# Side-chain requirements of a minibinder against a TIGR02453 family protein

A site that combines aromatic side chains on strands with loops bearing both acidic and basic groups poses a double problem: a binder has to cover nonpolar surface while finding partners for the polar groups it shields from water. The target, a TIGR02453 family protein from Acidobacteriota, presented such a site to a 65-residue helical minibinder.

Target sequence: MGKAYFGPEFLQFLKQIKRNNRRPWFLKNRERYEEVVRKTGLRFVVDFGFRLKEISPWIVVDAKPNGGSLQRIYRDVRFSSDKRPYKSSVGMVFPHASRSEEVRAVGYFLHLEPGASALYGGTWRPDRRSLAKIRDAIAWKADRWKKAKRGLTLEGDCLTRAPRGYAENHPLIDDLKRQDFVVSVAFSDAQLCGAGFLRDVTAAAKKMRPLLEFLAQAQGLQF

Starting binder sequence: MDIDLDKASPFTLKFLLFQLMAAGRSAGSSRLFRRVARRLEELGQDDSSSVREAIREARREERRR

Folding the sequences together gives this model.
């Protein structure tokens, strides 16, 4: 049996901080934030982290309270006329351990928001060199590519014309035209608040694994 | 990151918006956030509270200019 991490109180807190996005309200409600958002979020990061390590030891999971996978509640308002100090959504990042800023390797990102929660996975807008490597792998390892994307709907943007070096009638031209190799799985508020949420997110991450593995290997990375 | 926002899909715009919401902001990333929000508005993609909120923020910034 699963365990609930988030409940109606989590959604309620996010809705309320949105309506009461002021420091005095937050300070008065800090214990709710700590109990309902931060502790539950960190607990989820720990447990999902064990599942992610079974998927790939190269995906970084960091459960420290600040600067880890769980993103901060505070908005950076230095360059905005909107001085509301807090976010009304929760983000969790799980990047690949690669250290190159020029490589947009692979990773998972979990977005939690009332009515708009989803897990994202893949490689978003790789640089020119990485994109060329991915296209080369698609073209020369076509059978492995088809298996890796099976059951997934790739999202993001595509070129209008075949990329340089590929014919418009190439059998996989639609995949070769892609600029992004990202998939997503949405979760309802009922799923978010349910005892099966960890299972649901883990299943989504496992479904994405062949794609992420292909993308990492295409870029010369372990997975 | 060099993205043509006029040609970006609704998925790309929303994904970018959520990423920018999760990360810290610079002056440059704040401008990108506002441009992304305006494109989502132009495309009628105001179907979540975070997107609607971002659109309102972008409108406020335009009025200040």
């Amino acid at each position: 049996m699963g365990k609930a991490y988030f409940g109606p109180e989590f959604l309620q807190f996010l809705k309320q901080i949105k309506r009461n996005n002021r420091r005095p309200w937050f300070l008065k409600n800090r214990e709710r934030y700590e109990e309902v958002v931060r502790k539950t979020g960190l607990r989820f990061v720990v447990d999902f982290g064990f599942r992610l390590k079974e998927i790939s030891p190269w995906i970084v999971v960091d459960a420290k309270p600040n600067g880890g996978s769980l993103q901060r509640i505070y908005r950076d308002v230095r360059f905005s006329s909107d001085k509301r100090p807090y976010k009304s959504s929760v983000g969790m990042v799980f990047p690949h351990a690669s250290r190159s800023e020029e490589v947009r390797a692979v990773g998972y990102f979990l977005h939690l928001e009332p009515g708009a929660s989803a897990l994202y996975g893949g490689t978003w807008r790789p640089d020119r060199r990485s994109l060329a490597k991915i296209r080369d792998a698609i073209a020369w390892k076509a059978d492995r590519w088809k298996k890796a994307k099976r059951g997934l709907t790739l999202e993001g943007d595509c070129l209008t014309r075949a990329p340089r070096g590929y014919a418009e009638n190439h059998p996989l031209i639609d995949d070769l035209k892609r600029q992004d190799f990202v998939v997503s799985v949405a979760f309802s508020d009922a799923q978010l608040c349910g005892a099966g949420f960890l299972r649901d997110v883990t299943a989504a991450a496992k479904k994405m694994r062949p794609l992420l593995e292909f993308l990492a290997q295409a870029q010369g990375l372990q997975f | 990151m060099d993205i043509d926002l006029d040609k970006a899909s609704p998925f790309t715009l929303k994904f970018l918006l959520f990423q920018l919401m999760a990360a810290g902001r610079s002056a440059g990333s704040s401008r990108l956030f506002r441009r992304v929000a305006r494109r989502l508005e132009e495309l009628g993609q105001d179907d979540s509270s975070s997107v609607r909120e971002a659109i309102r923020e972008a409108r406020r910034e335009e009025r200040r200019r």

All structures and binding outcomes were computational estimates, and none was measured. Each round mutated the running best binder, initially the starting design, and was compared with it.

## The contact faces of helices 1 and 3

Round 1, p.Phe11Arg + p.Arg64Tyr, replaced a helix 1 ring lying against target Tyr120, Glu155, Gly156, Val182 and Ser184, and a helix 3 arginine touching target Ser81. Predicted binding was greatly reduced, and no reliable pose emerged. Burying a charge in the ring's place may have been costly.

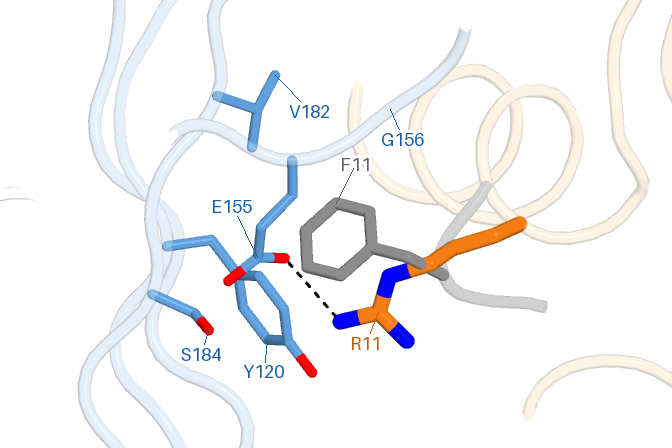
Mutation p.Phe11Arg near target Tyr120 and Val182, with the old side chain gray, the new one orange and target residues blue. Dashes in these pictures mark polar contacts in a single prediction; some don't hold up in repeat predictions, and the text doesn't count them.

Round 2 tested p.Phe15Trp + p.Ala22Gln in helix 1. Phe15 had rested on target Tyr120 and Trp124, while Ala22 touched target Phe109 and made a backbone hydrogen bond to Lys87. The variant was a poorer predicted binder. Its placement was uncertain, possibly because the larger side chains crowded this face.

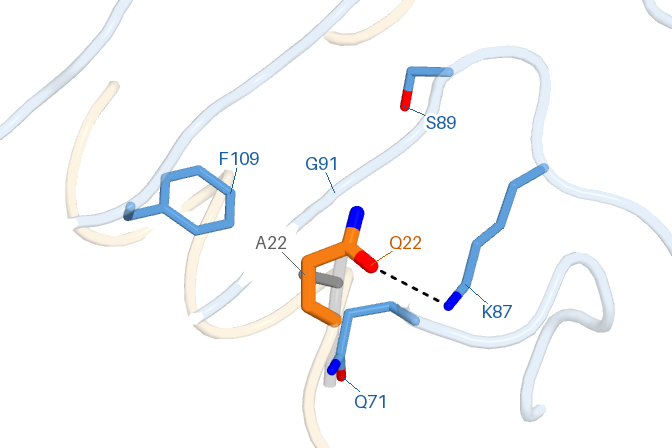
Mutation p.Ala22Gln with target Gln71, Lys87 and Phe109.

In round 3, p.Arg56Gln + p.Glu57Gln neutralized two helix 3 charges. Arg56 had lain near target Lys18 and Arg84; Glu57, beside target Asp82, had formed a salt bridge with Arg75 and a hydrogen bond with Ser80. The modelled interface deteriorated sharply, leaving no dependable pose. Losing the bridge perhaps outweighed any relief of like-charge repulsion.

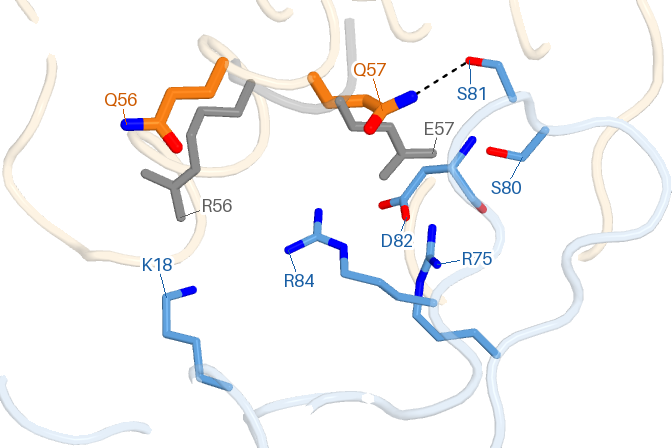
Mutations p.Arg56Gln + p.Glu57Gln with target Arg75, Asp82 and Arg84.

Round 4 introduced p.Met21His alone, at a helix 1 position whose backbone bonded to target Lys87. It underperformed heavily in silico and could not be placed with confidence. That backbone contact did not explain the result.

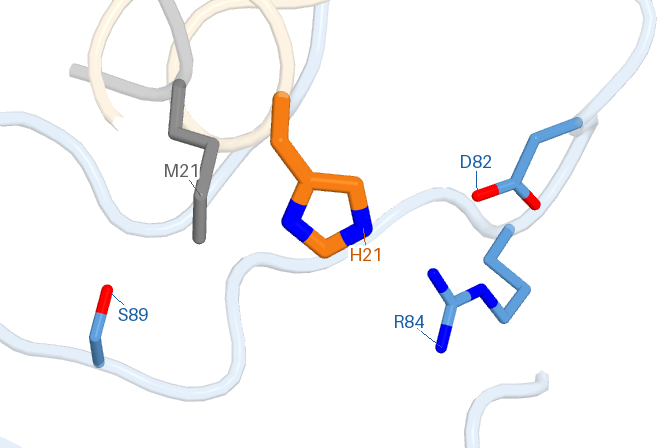
Mutation p.Met21His with target Asp82, Arg84 and Ser89.

Round 5, p.Ala22Trp + p.Ser50Arg, altered the alanine beside target Phe109 and a helix 3 serine hydrogen-bonded to target Glu113. The pair was predicted to diminish binding greatly. No clear pose remained, and either site may have lacked room.

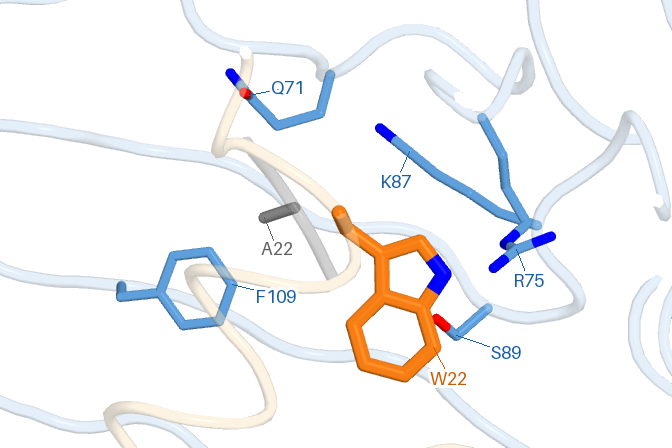
Mutation p.Ala22Trp with target Gln71, Lys87 and Phe109.

In round 6, p.Glu57Trp + p.Arg60Lys changed the helix 3 salt-bridge partners of target Arg75 and Asp82, respectively. This was a far poorer predicted binder, with no settled orientation. Lysine kept its position's charge, so the missing carboxylate seemed the likelier cause.

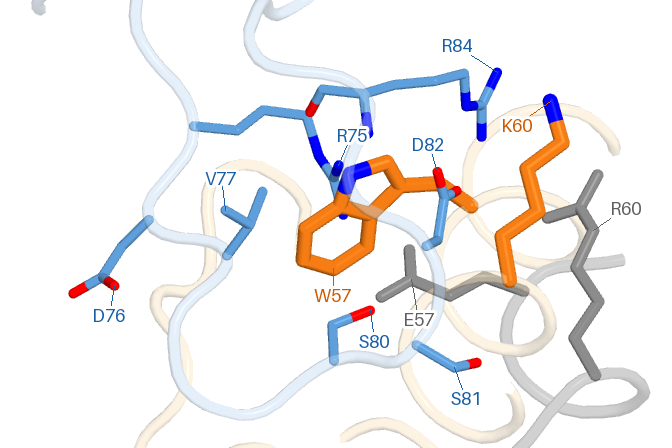
Mutations p.Glu57Trp + p.Arg60Lys, overlaid on the earlier pose, with target Arg75 and Asp82.

Round 7, p.Phe15Ile + p.Ala22Met, returned to the residues facing target Tyr120, Trp124 and Phe109. Predicted binding was strongly reduced and the pose became doubtful. Loss of aromatic packing at 15 and crowding at 22 were both plausible.

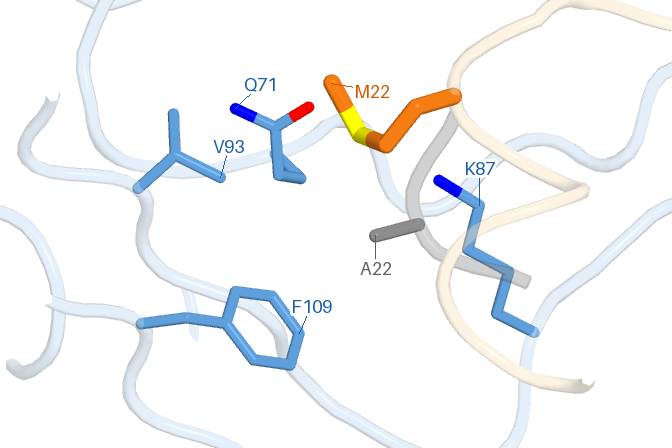
Mutation p.Ala22Met, overlaid on the earlier pose, with target Val93 and Phe109.

Round 8 applied p.Ala22Ile + p.Ser30Ile to the alanine against target Phe109 and a loop serine against target Phe79. The variant underperformed by a wide margin in silico, without a credible pose. Branched side chains may have been too bulky despite their nonpolar neighbors.

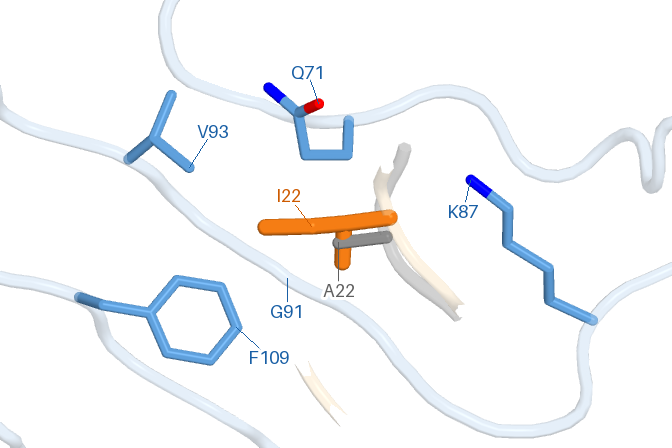
Mutation p.Ala22Ile, overlaid on the earlier pose, with target Gly91, Val93 and Phe109.

Round 9 combined p.Thr12Arg + p.Glu53His. Thr12 in helix 1 had hydrogen-bonded to target Asp157; Glu53 in helix 3 had paired with target Arg84, bonded to Ser88 and touched Lys18. The modelled interface deteriorated severely and its geometry was unresolved. Any attraction between arginine and Asp157 apparently failed to offset the added bulk or lost salt bridge.

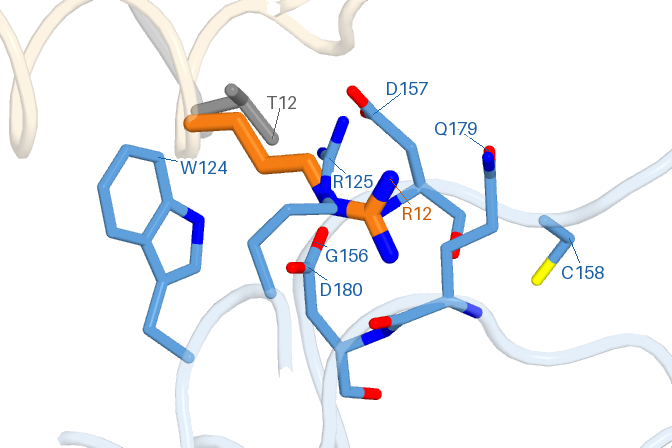
Mutation p.Thr12Arg, overlaid on the earlier pose, with target Trp124, Arg125 and Asp157.

In round 10, p.Gln19His + p.Glu57Thr replaced a helix 1 contact with target Phe109 and the acid paired with target Arg75. Predicted binding was much reduced, with no trustworthy pose. This again suggested a need for negative charge at 57, although histidine could have contributed.

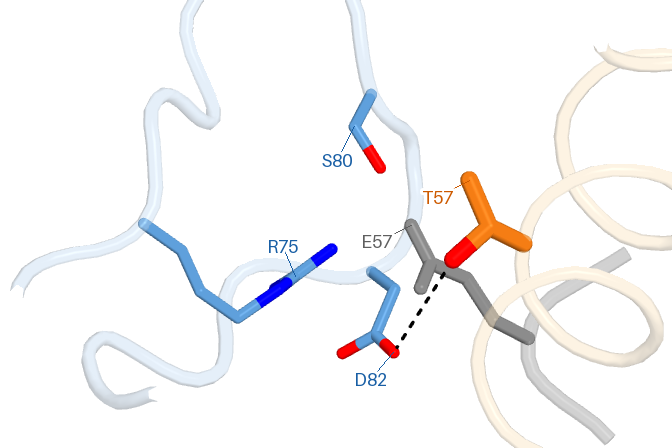
Mutation p.Glu57Thr with target Arg75, Ser80 and Asp82.

Round 11, p.Ser50Thr, added a methyl group to the serine bonded through backbone and side chain to target Glu113. The variant outperformed the starting design in silico and became the running best. Thr50 kept a hydrogen bond to Glu113 and also packed against it. In the binder loop, Gly24 and Ser26 gained bonds to target Asp76, and Ser26 to Ser80. Binder Arg25 lost its Asp76 bond and its proximity to the like-charged target Arg75, and binder Ala27 left target Phe79. The methyl group may have subtly reseated the binder.

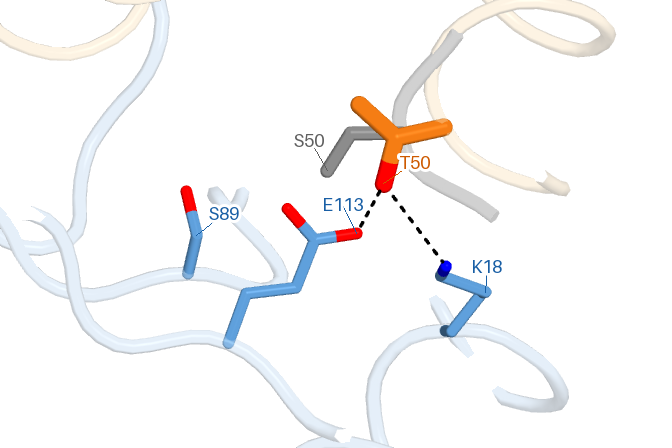
Mutation p.Ser50Thr with target Lys18, Ser89 and Glu113.

## The binder loops and the aromatic surface

Round 12, p.Ile3Trp + p.Ala8Glu, concerned the N-terminal loop, where Ile3 leaned on target Arg125 and Ala8 grazed target Asp157. The result was a much poorer predicted binder of uncertain placement. An oversized ring or repulsion from Asp157 could have been responsible.

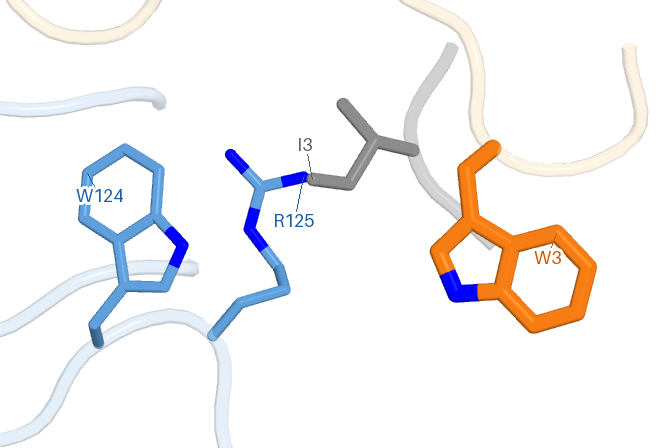
Mutation p.Ile3Trp, overlaid on the earlier pose, with target Trp124 and Arg125.

Round 13, p.Phe18Glu + p.Ala22Tyr, changed helix 1 residues touching target His111 and Phe109, respectively. It was predicted to diminish binding severely, and no convincing complex formed. Burial of a carboxylate and crowding at 22 were each likely penalties.

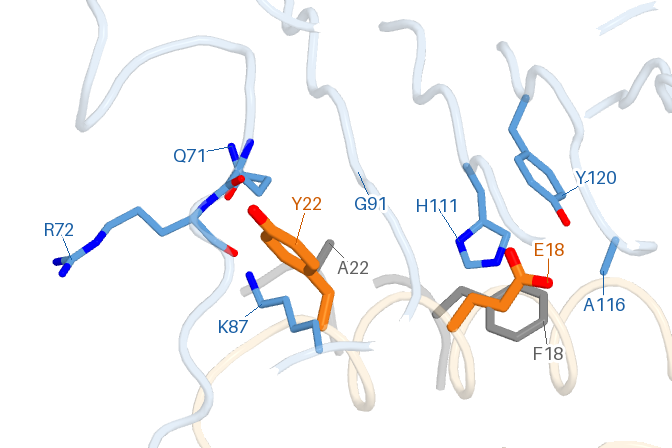
Mutations p.Phe18Glu + p.Ala22Tyr, overlaid on the earlier pose, with target Gln71, His111 and Tyr120.

In round 14, p.Arg25Phe altered a loop residue that now lacked a persistent target contact. Predicted binding was essentially unchanged, and the mutation was not kept. Binder Arg60 moved against target Asp82 and near Arg84, but Phe25 found no steady partner, which probably explained the tolerance.

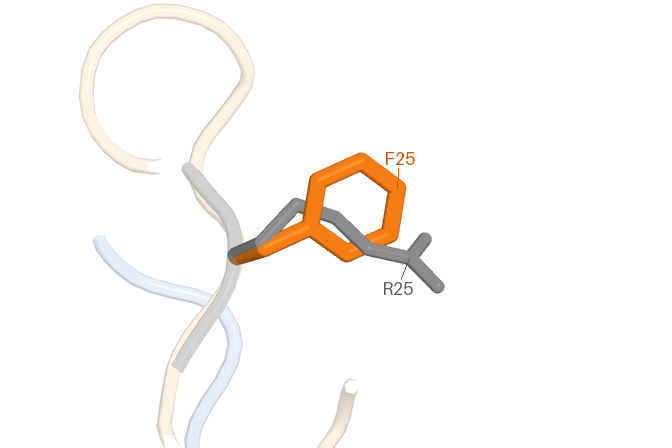
Mutation p.Arg25Phe, with no target residue near enough to draw.

Round 15 tested p.Ser9Glu + p.Gln19Tyr. Loop residue Ser9 had bonded to target Asp157 through side chain and backbone, and Gln19 had touched target Phe109. The modelled interface deteriorated. Glu9 lay against target Gly156 and Asp157 with only the backbone bond remaining, Tyr19 met target Val103 instead, and binder Ser26 and Gly28 lost bonds to target Ser80. Exchanging a hydroxyl for an acid beside Asp157 was plausibly unfavorable.

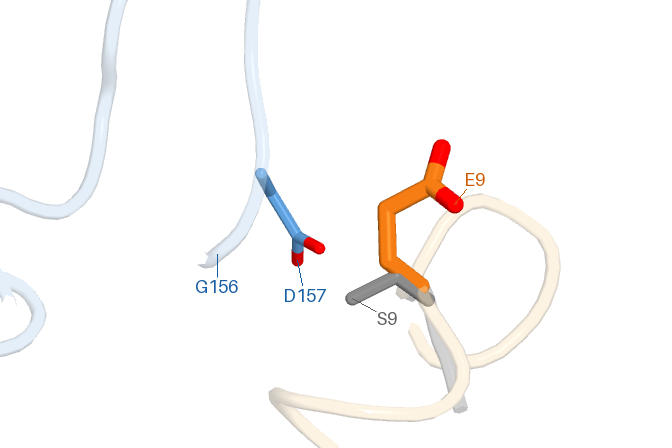
Mutation p.Ser9Glu with target Gly156 and Asp157.

Round 16, p.Phe15Tyr + p.Phe18His, modified the rings contacting target Tyr120, Trp124 and His111. The variant greatly underperformed in silico and had no well-defined pose. Aromaticity alone seemed insufficient, with at least one position disfavoring a more polar ring.

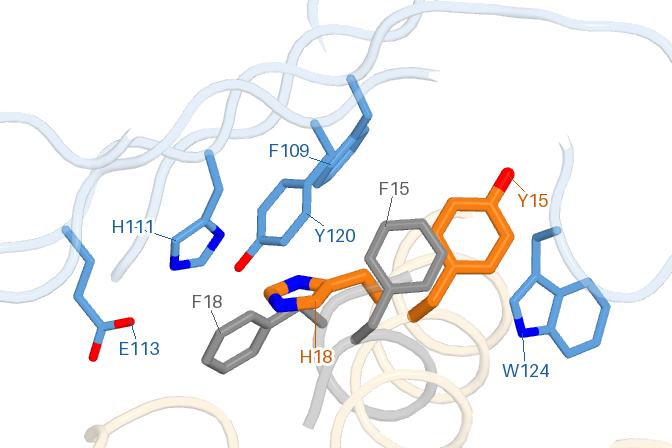
Mutations p.Phe15Tyr + p.Phe18His with target Phe109, His111, Tyr120 and Trp124.

## Contacts with the target's charged loops

Round 17 introduced p.Thr12Ser + p.Ser26Thr. Thr12 had touched and bonded to target Asp157, and Ser26 had bonded to target Ser80 and the Asp76 backbone. The modelled interface improved, and both mutations were carried forward. These hydrogen bonds survived, and Thr26 added packing against target Arg75 and Asp76, although Ser12 no longer packed against Asp157, nor binder Thr50 against target Glu113. A snugger loop may have helped, but neither mutation was tested alone.

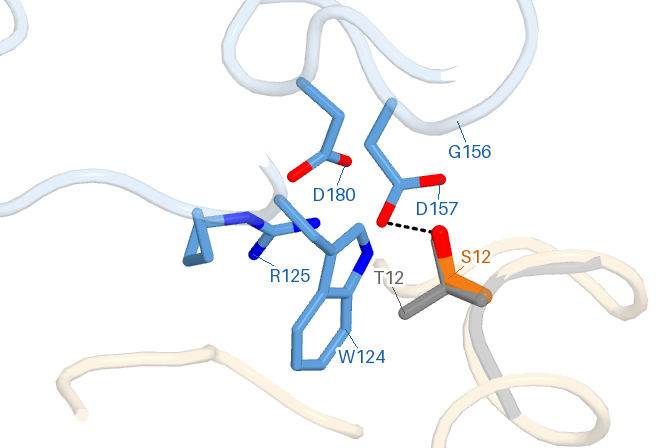
Mutation p.Thr12Ser with target Trp124, Asp157 and Asp180.

In round 18, p.Met21His + p.Glu57Asp replaced a methionine that now only brushed target Lys87 and a glutamate bridging target Arg75 and Arg84. The pair was predicted to boost binding greatly and was retained. His21 rested against Lys87 and hydrogen-bonded to target Ser89. Asp57 kept only the Arg75 bridge, still beside target Asp82. Binder Phe18 gained contact with target Phe109 and Tyr120, and binder Phe11 with target Ser184, while binder Gly28 lost its Ser80 bond. Because p.Met21His alone had fared badly in round 4, its effect probably depended on the shorter acid or the mutations retained since.

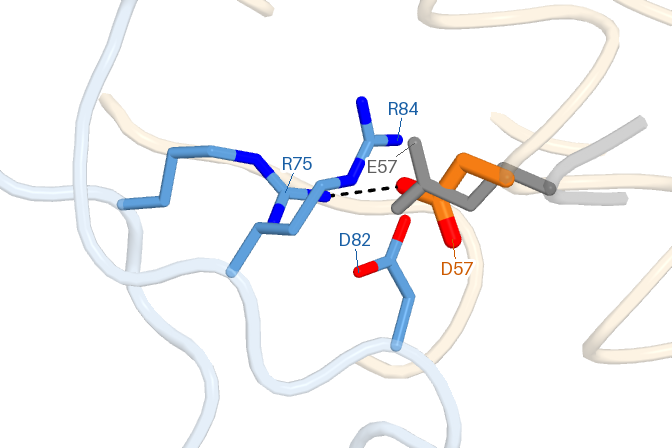
Mutation p.Glu57Asp with target Arg75, Asp82 and Arg84.

## The whole interface

The best design overall carried p.Thr12Ser + p.Met21His + p.Ser26Thr + p.Ser50Thr + p.Glu57Asp. It was a far better predicted binder than the starting design, with a confidently modelled interface.

Final binder sequence: MDIDLDKASPFSLKFLLFQLHAAGRTAGSSRLFRRVARRLEELGQDDSSTVREAIRDARREERRR

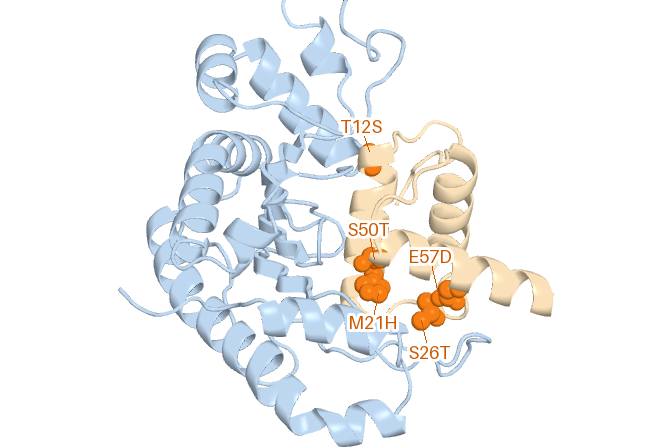
The final complex, with the target pale blue, the binder pale orange and side chains differing from the start as orange spheres.

The predictions favored a nonpolar helix 1 face, with binder Phe11, Phe15 and Phe18 covering the target's aromatic surface and a small Ala22 beside target Phe109. Around it, they favored small hydroxyl side chains: serines at 9 and 12 for target Asp157, threonine at 26 for Asp76 and Ser80, and threonine at 50 for Glu113. On helix 3, acids at 53 and 57 met target Arg84 and Arg75, and Arg60 met target Asp82. Histidine at 21 was favored only alongside Asp57 and the other retained mutations.

The predictions disfavored enlarging residue 22, making the phenylalanine positions polar, removing those helix 3 acids and placing new acids near target Asp157. These cautions came from paired mutations, so each position's share remained an inference.